# Side-chain swaps in a minibinder for a GntR family regulator

The target is a transcriptional regulator of the GntR family.

Target sequence: MFHLEAVSAQRLYRLIAERIAQKIRAGGFPVGSRLPAERELAELLQVSRSSVREALIALELSGYVEVRVGSGVYVTTARGPGTPALAASGNAPGIADSASGIGPFELLQARLLIEPECAAYAACKGTQGQRAKVRQAQRALSDAGAGKHLDRAFHAAIAAACGNAALEAVVLHLWNLAEASPVYERLGKHFVDRKVWGLAAIEHDRIADAILERDPIRARHAMSAHLIAVMARLREDFADSVPQAKHPPPACDAFPSRGRRQRPGTADGAASPAWAAPVSSVVEPI

Starting binder: SRRTARNIRRGRRIIDRAMRSDDPGERARAISRVYDIFFADRGANDLEELDRAWDALIERILQ

Structure prediction before any mutation:
Amino acid sequence: MFHLEAVSAQRLYRLIAERIAQKIRAGGFPVGSRLPAERELAELLQVSRSSVREALIALELSGYVEVRVGSGVYVTTARGPGTPALAASGNAPGIADSASGIGPFELLQARLLIEPECAAYAACKGTQGQRAKVRQAQRALSDAGAGKHLDRAFHAAIAAACGNAALEAVVLHLWNLAEASPVYERLGKHFVDRKVWGLAAIEHDRIADAILERDPIRARHAMSAHLIAVMARLREDFADSVPQAKHPPPACDAFPSRGRRQRPGTADGAASPAWAAPVSSVVEPI
Amino acid sequence: SRRTARNIRRGRRIIDRAMRSDDPGERARAISRVYDIFFADRGANDLEELDRAWDALIERILQ
Repeated sequence: MFHLEAVSAQRLYRLIAERIAQKIRAGGFPVGSRLPAERELAELLQVSRSSVREALIALELSGYVEVRVGSGVYVTTARGPGTPALAASGNAPGIADSASGIGPFELLQARLLIEPECAAYAACKGTQGQRAKVRQAQRALSDAGAGKHLDRAFHAAIAAACGNAALEAVVLHLWNLAEASPVYERLGKHFVDRKVWGLAAIEHDRIADAILERDPIRARHAMSAHLIAVMARLREDFADSVPQAKHPPPACDAFPSRGRRQRPGTADGAASPAWAAPVSSVVEPI
Repeated sequence: SRRTARNIRRGRRIIDRAMRSDDPGERARAISRVYDIFFADRGANDLEELDRAWDALIERILQ
């Protein structure tokens, strides 16, 4: 079997990270300074906050910034980690990302489509032994208090109990992609602490209870609630929020002609600076 | 049922409040509360009606 090189554009969060890195290298964000808030960057770049979140983590992994939860994101160097020759060549040191280029929030969205159905099937089709293994995995994780391998084992036990080997294989593959993502790992280190593991334990218990009681509707919704909470926790602000009471949601402006009208992008009123040009039209011209 | 309809209205109000907040943690807390209202009490509610209502609320939260 030969390998064909994929013909694809860079993933959006990598392009965002490179745009910000270029401005850092040019001195537009001085060393020691705090970057604009995530919401401001998303508005200026015309991208989702989730994509900006992934980009900022990729920049931290590349050595350009430090994320200080509760305070903000701070520029640490203009050159990236220890490779001045690469900076001089006009390229940033490589932006760290997963080998697949898939972002953590894309992975979680895929899990949200699949794992709730696996939980429902486990509740109605899982053998008593398979459902007992789900409870055993839940208790092992709860007793340890934390653990990515135990978290995987809990979700894998549910997928194994769902009665469909193809669905099990898909779930395990999504977990393999997540574990291969340095961006996902670092995001977890910032936002998944002992308090969050305590909340997750409650959510895991709800899932296991519904499966053991053979309640597929409850199992599905317990899993979906859990995955939504995971996504929300990974989106917690790095810093204190600026009050936003006077900004309407952008989606409200698109009532009759949805999604097509592109607002000129900033509450600041002026055309975006060149470095903030919308990244979503991201393929460089040839 | 009337109980189911009341629970759906309560869940919708909780989600509406969370959607007005800029705090993603409030959305996580809201969905946890709505799960309990809809599904923690295994009595009297119409589970099919709650199932559809839940799906609609989840779609709103994911935007």

Every structure and binding outcome here is a computed prediction, not a measurement.

## Step 1: I58V

Ile58, in the binder's third helix, rests against target Ile228. Is I58V predicted to favour or disfavour binding?

Result: Neither, so the starting design remains the parent, the best design so far. The binder shifts, but valine still meets Ile228, suggesting that a smaller hydrophobic group suffices.

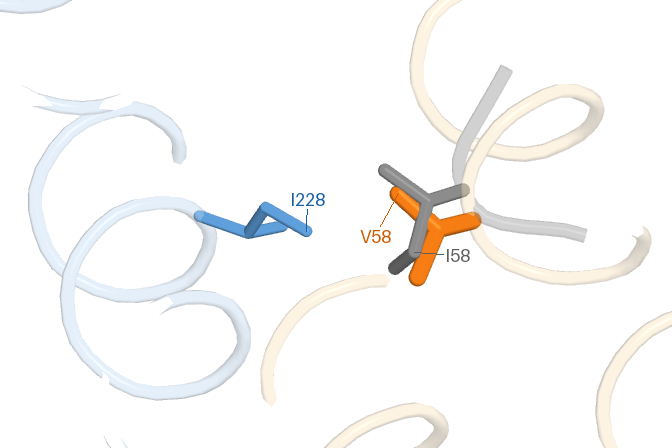
I58V beside target Ile228, with the old side chain gray, the new one orange and the target blue. Dashes in these pictures mark polar contacts in a single prediction; the text follows the consensus of the predictions, so the two can differ.

## Step 2: L62E

Further along helix 3, binder Leu62 touches target Leu112. Is L62E expected to bind better, worse or the same as the parent?

Result: About the same, and the parent stays. Glutamate also lies against Leu112, perhaps using its carbon stem in place of leucine.

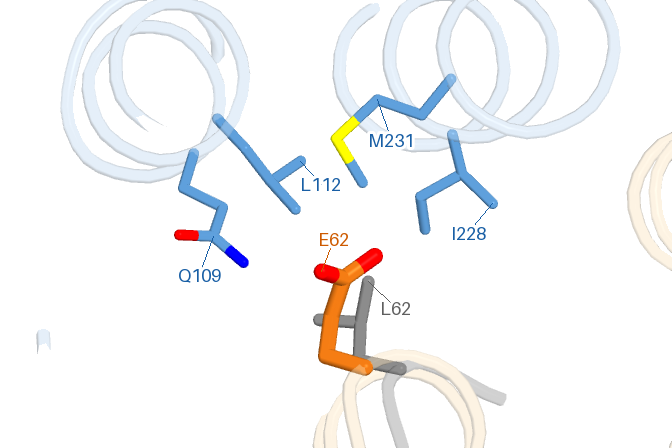
L62E with target Gln109, Leu112, Ile228 and Met231.

## Step 3: D22Y

Binder loop residue Asp22 only grazes target Arg39, Arg49 and Gln244. Which prediction fits D22Y: better, worse or tie?

Result: Tie, so the swap is dropped. The binder repositions and the tyrosine meets target Gln244, Pro249 and Pro250, but this added contact brings no clear benefit.

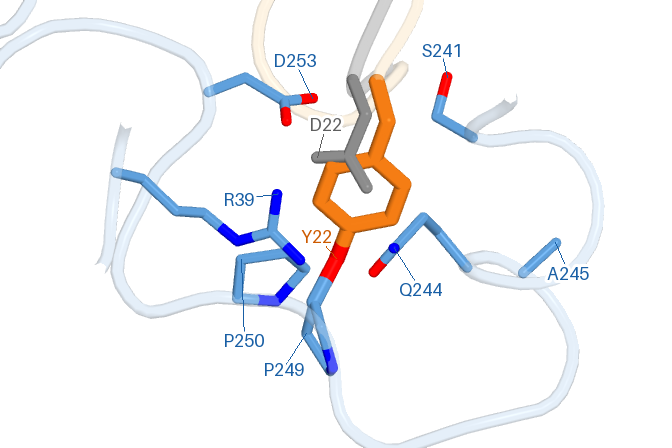
D22Y with nearby target residues, including Arg39, Gln244, Pro249 and Pro250.

## Step 4: A28K

Ala28, in binder helix 2, sits against target Ala229. Does A28K favour or disfavour modelled binding?

Result: It strongly disfavours it and is discarded. The variant cannot be placed reliably on the target, so its contacts are unknown. A long, charged lysine probably cannot fit where two small alanines meet.

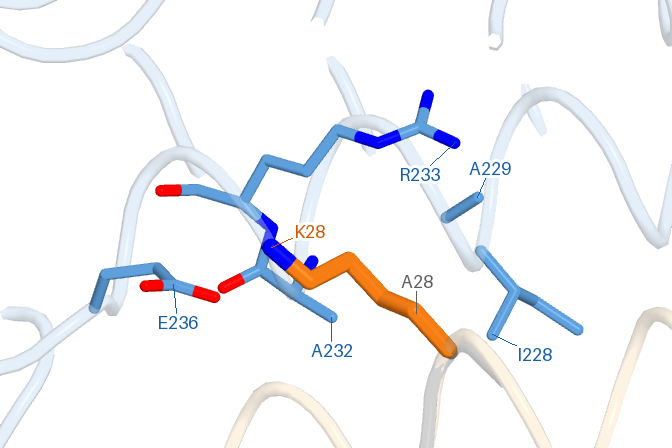
A28K laid onto the parent's pose, with target Ile228, Ala229, Ala232, Arg233 and Glu236.

## Step 5: I61Y

Ile61, in binder helix 3, scarcely reaches target Ile228. Is I61Y predicted to bind better, worse or the same as the parent?

Result: Better, and it becomes the parent. Tyr61 settles against Ile228, while binder Leu47 gains contact with target Ile217. The longer aromatic side chain likely covers hydrophobic surface that isoleucine leaves open.

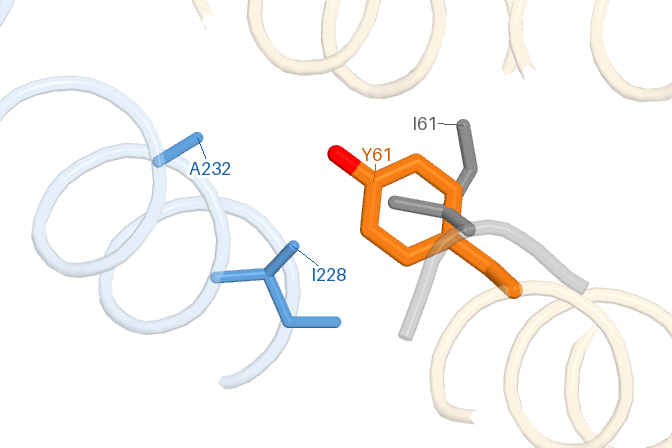
I61Y with target Ile228 and Ala232.

## Step 6: Y35F

Tyr35, in binder helix 2, lies against target Arg206, His221 and Ala222. Is the prediction for Y35F better, worse or a tie?

Result: Worse, so Tyr35 stays. Phenylalanine keeps those neighbours and adds target Arg218, but the binder moves. Its Asp22 loses a salt bridge that the current parent makes to target Arg39, and its Pro24 leaves target Ala232. The tyrosine hydroxyl may help set the binder's position.

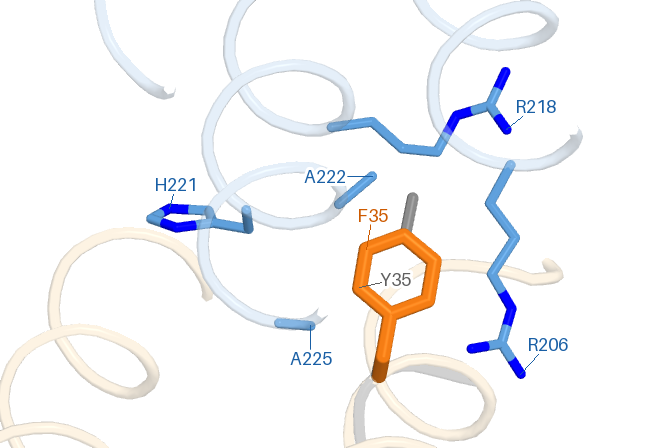
Y35F with the parent laid onto the new pose, among target Arg206, Arg218, His221, Ala222 and Ala225.

## Step 7: D51S

Asp51, in binder helix 3, touches target Ile217 and hydrogen-bonds to target His221. Is D51S expected to favour or disfavour binding?

Result: It strongly favours predicted binding and joins I61Y in the new parent. Serine keeps the His221 bond and gives up the Ile217 contact, while binder Tyr35 gains a hydrogen bond to the backbone of target Arg218. A small, neutral side chain may supply the same bond without the cost of partly burying a charge.

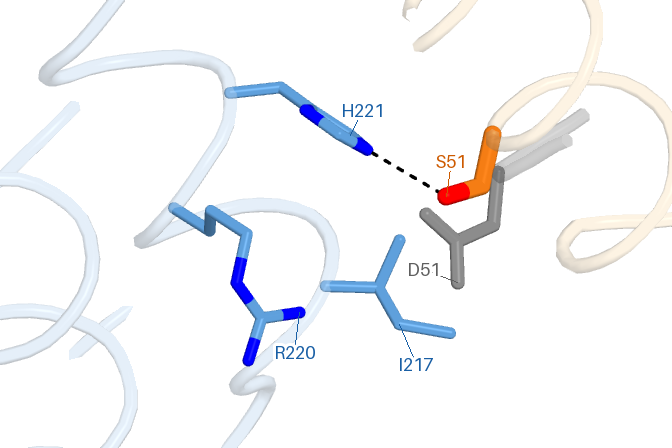
D51S with target Ile217, Arg220 and His221.

## Step 8: Y35F

Binder Tyr35 now touches target Arg206, His221, Ala222 and Ala225, besides bonding to the Arg218 backbone. Against this parent, is modelled binding of Y35F better, worse or the same?

Result: Far worse, and tyrosine is retained. Phenylalanine keeps the ring contacts and touches Arg218, but cannot make the hydrogen bond. Binder Phe39 and Asp41 also lose their backbone bonds to Arg218, although binder Ser51 gains packing against His221. The hydroxyl seems to support a small network, which could explain the heavier penalty this time.

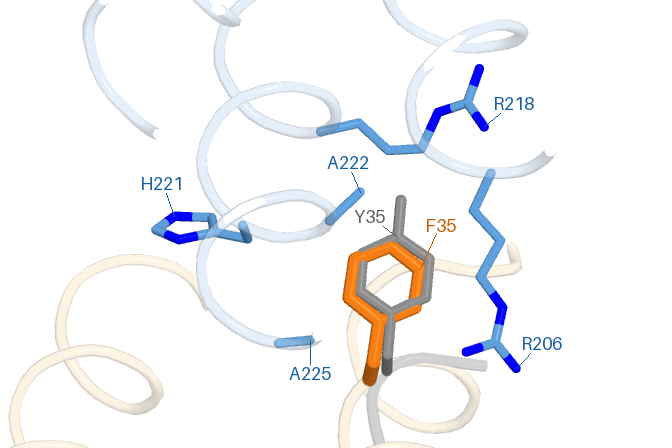
Y35F with target Arg206, Arg218, His221, Ala222 and Ala225.

## Step 9: F39D

Phe39, in binder helix 2, presses against target Arg218 and His221, and its backbone hydrogen-bonds to that arginine. How would you tag predicted binding for F39D: better, worse or tie?

Result: Worse by a wide margin, so Phe39 stays. Aspartate forms a salt bridge with Arg218, but the packing and backbone bond disappear. The binder shifts: its Leu62 reaches target Gln109 and Leu113, its Asp22 parts from target Arg39, and its Pro24 leaves target Arg235 and Glu236. Pairing charges apparently cannot replace the ring's broad surface.

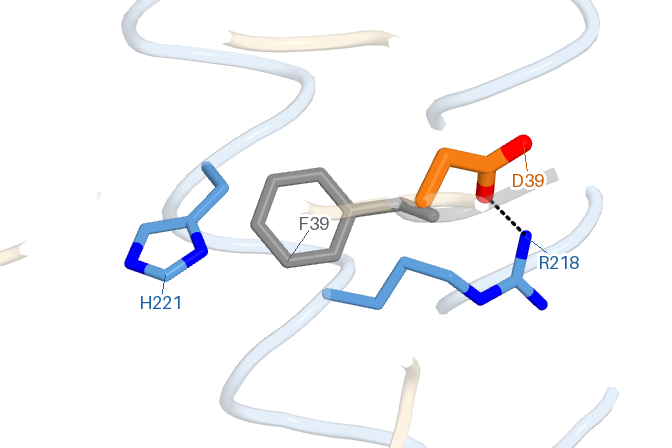
F39D with target Arg218 and His221.

## Step 10: D55Y

Asp55, in binder helix 3, just brushes target His221. Does D55Y favour or disfavour computed binding?

Result: It disfavours it and is set aside. Tyrosine makes fuller contact with His221, but binder Asp22 loses its bridge to target Arg39, and binder Pro24 separates from target Arg235. Accommodating the extra bulk may disturb the fit elsewhere.

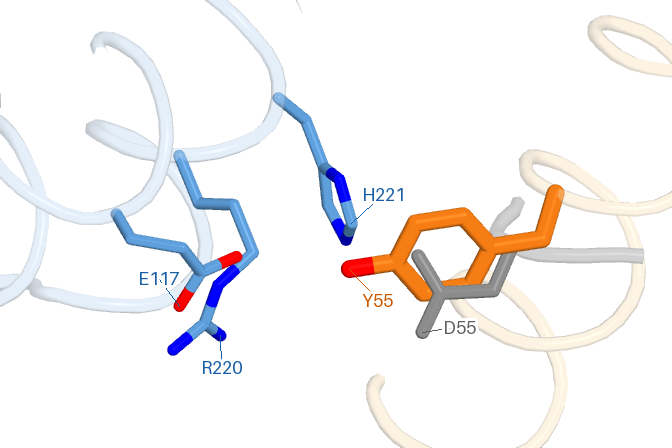
D55Y with target Glu117, Arg220 and His221.

## Step 11: W54Y

Trp54, in binder helix 3, hydrogen-bonds to target His221 and Ser224 and rests against His221 and Ala225. Is W54Y predicted to bind better, worse or the same as the parent?

Result: Far worse, so Trp54 stays. Tyrosine keeps only the His221 packing. Binder Ser51 also comes against that histidine, and binder Asp22 loses its bridge to target Arg39. Tryptophan's larger ring system and its NH probably provide a geometry that tyrosine cannot match.

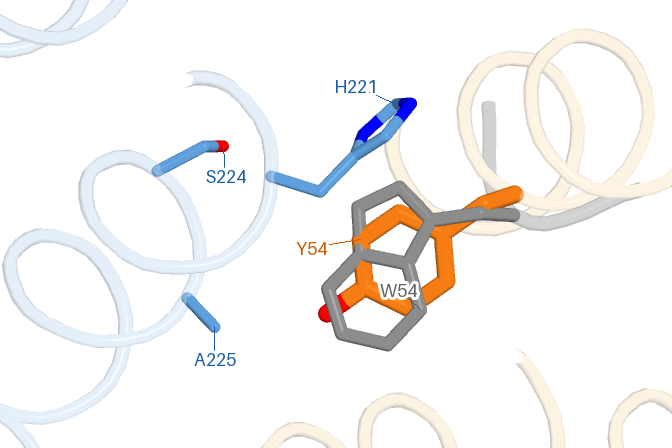
W54Y with target His221, Ser224 and Ala225.

## Step 12: L62T

In this parent, binder Leu62 only skims target Leu112, Ile228 and Met231. Which prediction suits L62T: better, worse or tie?

Result: Worse, and leucine remains. Threonine sits against Ile228, so the contacts do not explain the loss. One possibility is that it suits a helix less well than leucine or the glutamate tolerated earlier.

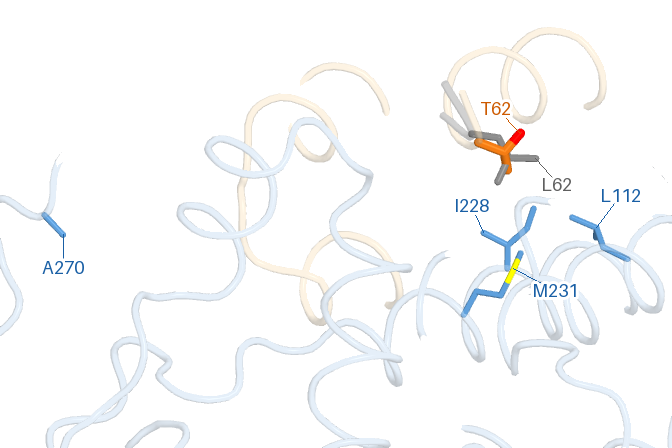
L62T with target Leu112, Ile228, Met231 and Ala270.

## Step 13: F39Q

Binder Phe39 contacts target Arg218 and His221, with a backbone bond to the former. Is F39Q predicted to favour or disfavour binding?

Result: It strongly disfavours it in the model and is not kept. Glutamine touches Arg218 alone. Hydrogen bonds to that arginine from binder positions 35, 39 and 41 vanish, and binder Pro24 leaves target Glu236. New contacts from binder Tyr35, Arg42 and Ser51 to target Arg218, Asp215 and Arg220, respectively, do not compensate. Both polar replacements point to a need for the ring's packing.

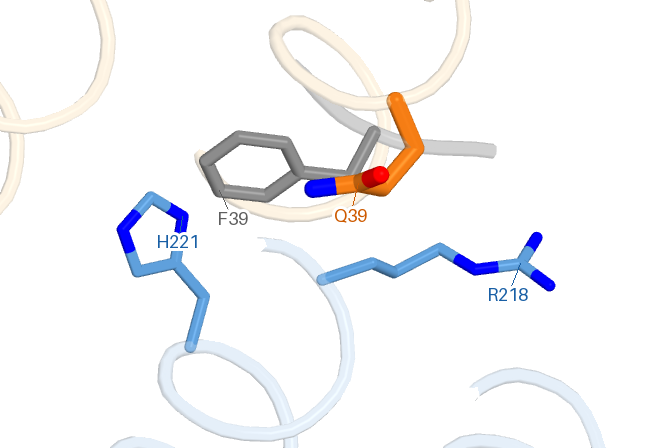
F39Q with target Arg218 and His221.

## Step 14: D22S

Binder loop residue Asp22 forms a salt bridge with target Arg39. Is D22S expected to bind better, worse or the same as the parent?

Result: About the same, leaving the parent unchanged. Serine makes no lasting contact with the target. The bridge therefore seems dispensable, and its loss is unlikely to explain the earlier setbacks by itself.

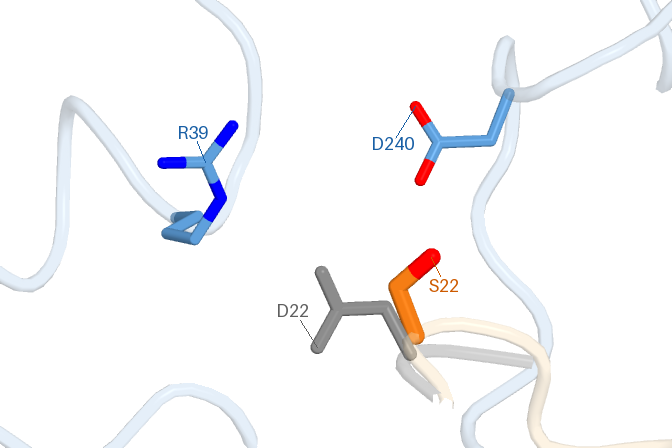
D22S with target Arg39 and Asp240.

## Step 15: R42W

Binder loop residue Arg42 forms a salt bridge with target Glu213 and lies against target Arg218 despite their like charges. Is the prediction for R42W better, worse or a tie?

Result: Much worse, so Arg42 stays. Tryptophan still touches Arg218 and removes the like-charge pairing, but loses the Glu213 bridge. That attraction probably outweighs any repulsion between the arginines.

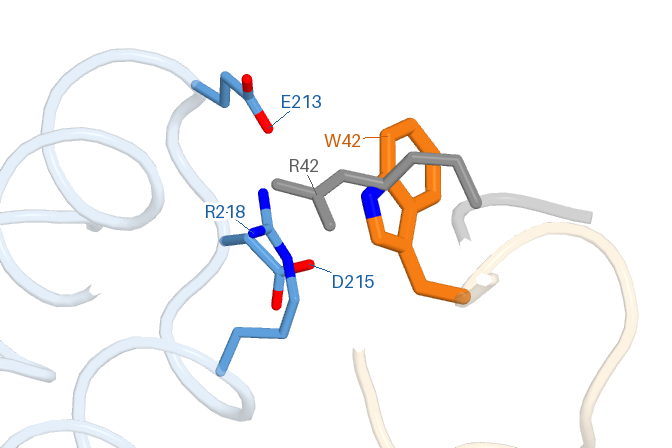
R42W with target Glu213, Asp215 and Arg218.

## What does this target want from a binder?

The best design carries I61Y and D51S and is predicted to bind far better than the start.

Final binder: SRRTARNIRRGRRIIDRAMRSDDPGERARAISRVYDIFFADRGANDLEELSRAWDALIERYLQ

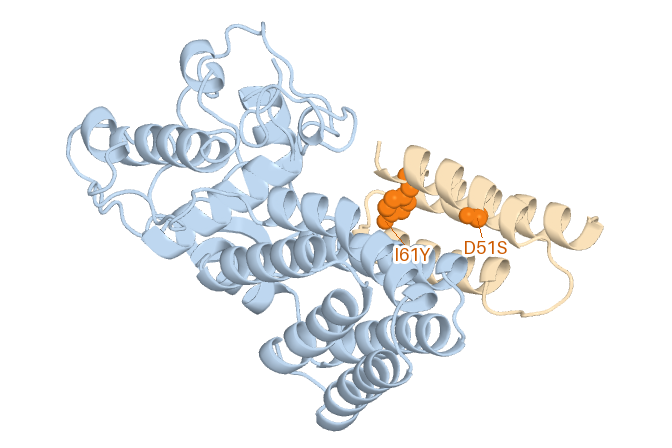
The final complex, with the target pale blue, the binder pale orange and the I61Y and D51S side chains as orange spheres.

The predictions favour aromatic side chains along the target helix running from Ile217 to Ala229. Binder Tyr35 and Trp54 combine packing with hydrogen bonds, Phe39 covers target Arg218 and His221, and Tyr61 reaches target Ile228. Around these rings, they favour a small, neutral hydrogen-bonding residue at binder position 51, a small one at 28, and arginine at 42 to pair with target Glu213. Binder Ser32 and Asp36 engage target Arg206, though no swap tests them.

Valine at binder position 58, glutamate at 62, and tyrosine or serine at 22 appear tolerated in the parents tested. The predictions argue against lysine at 28, phenylalanine at 35, aspartate or glutamine at 39, tryptophan at 42, tyrosine at 54 or 55, and threonine at 62. Above all, they favour preserving the ring packing and hydrogen bonds around target Arg218 and His221.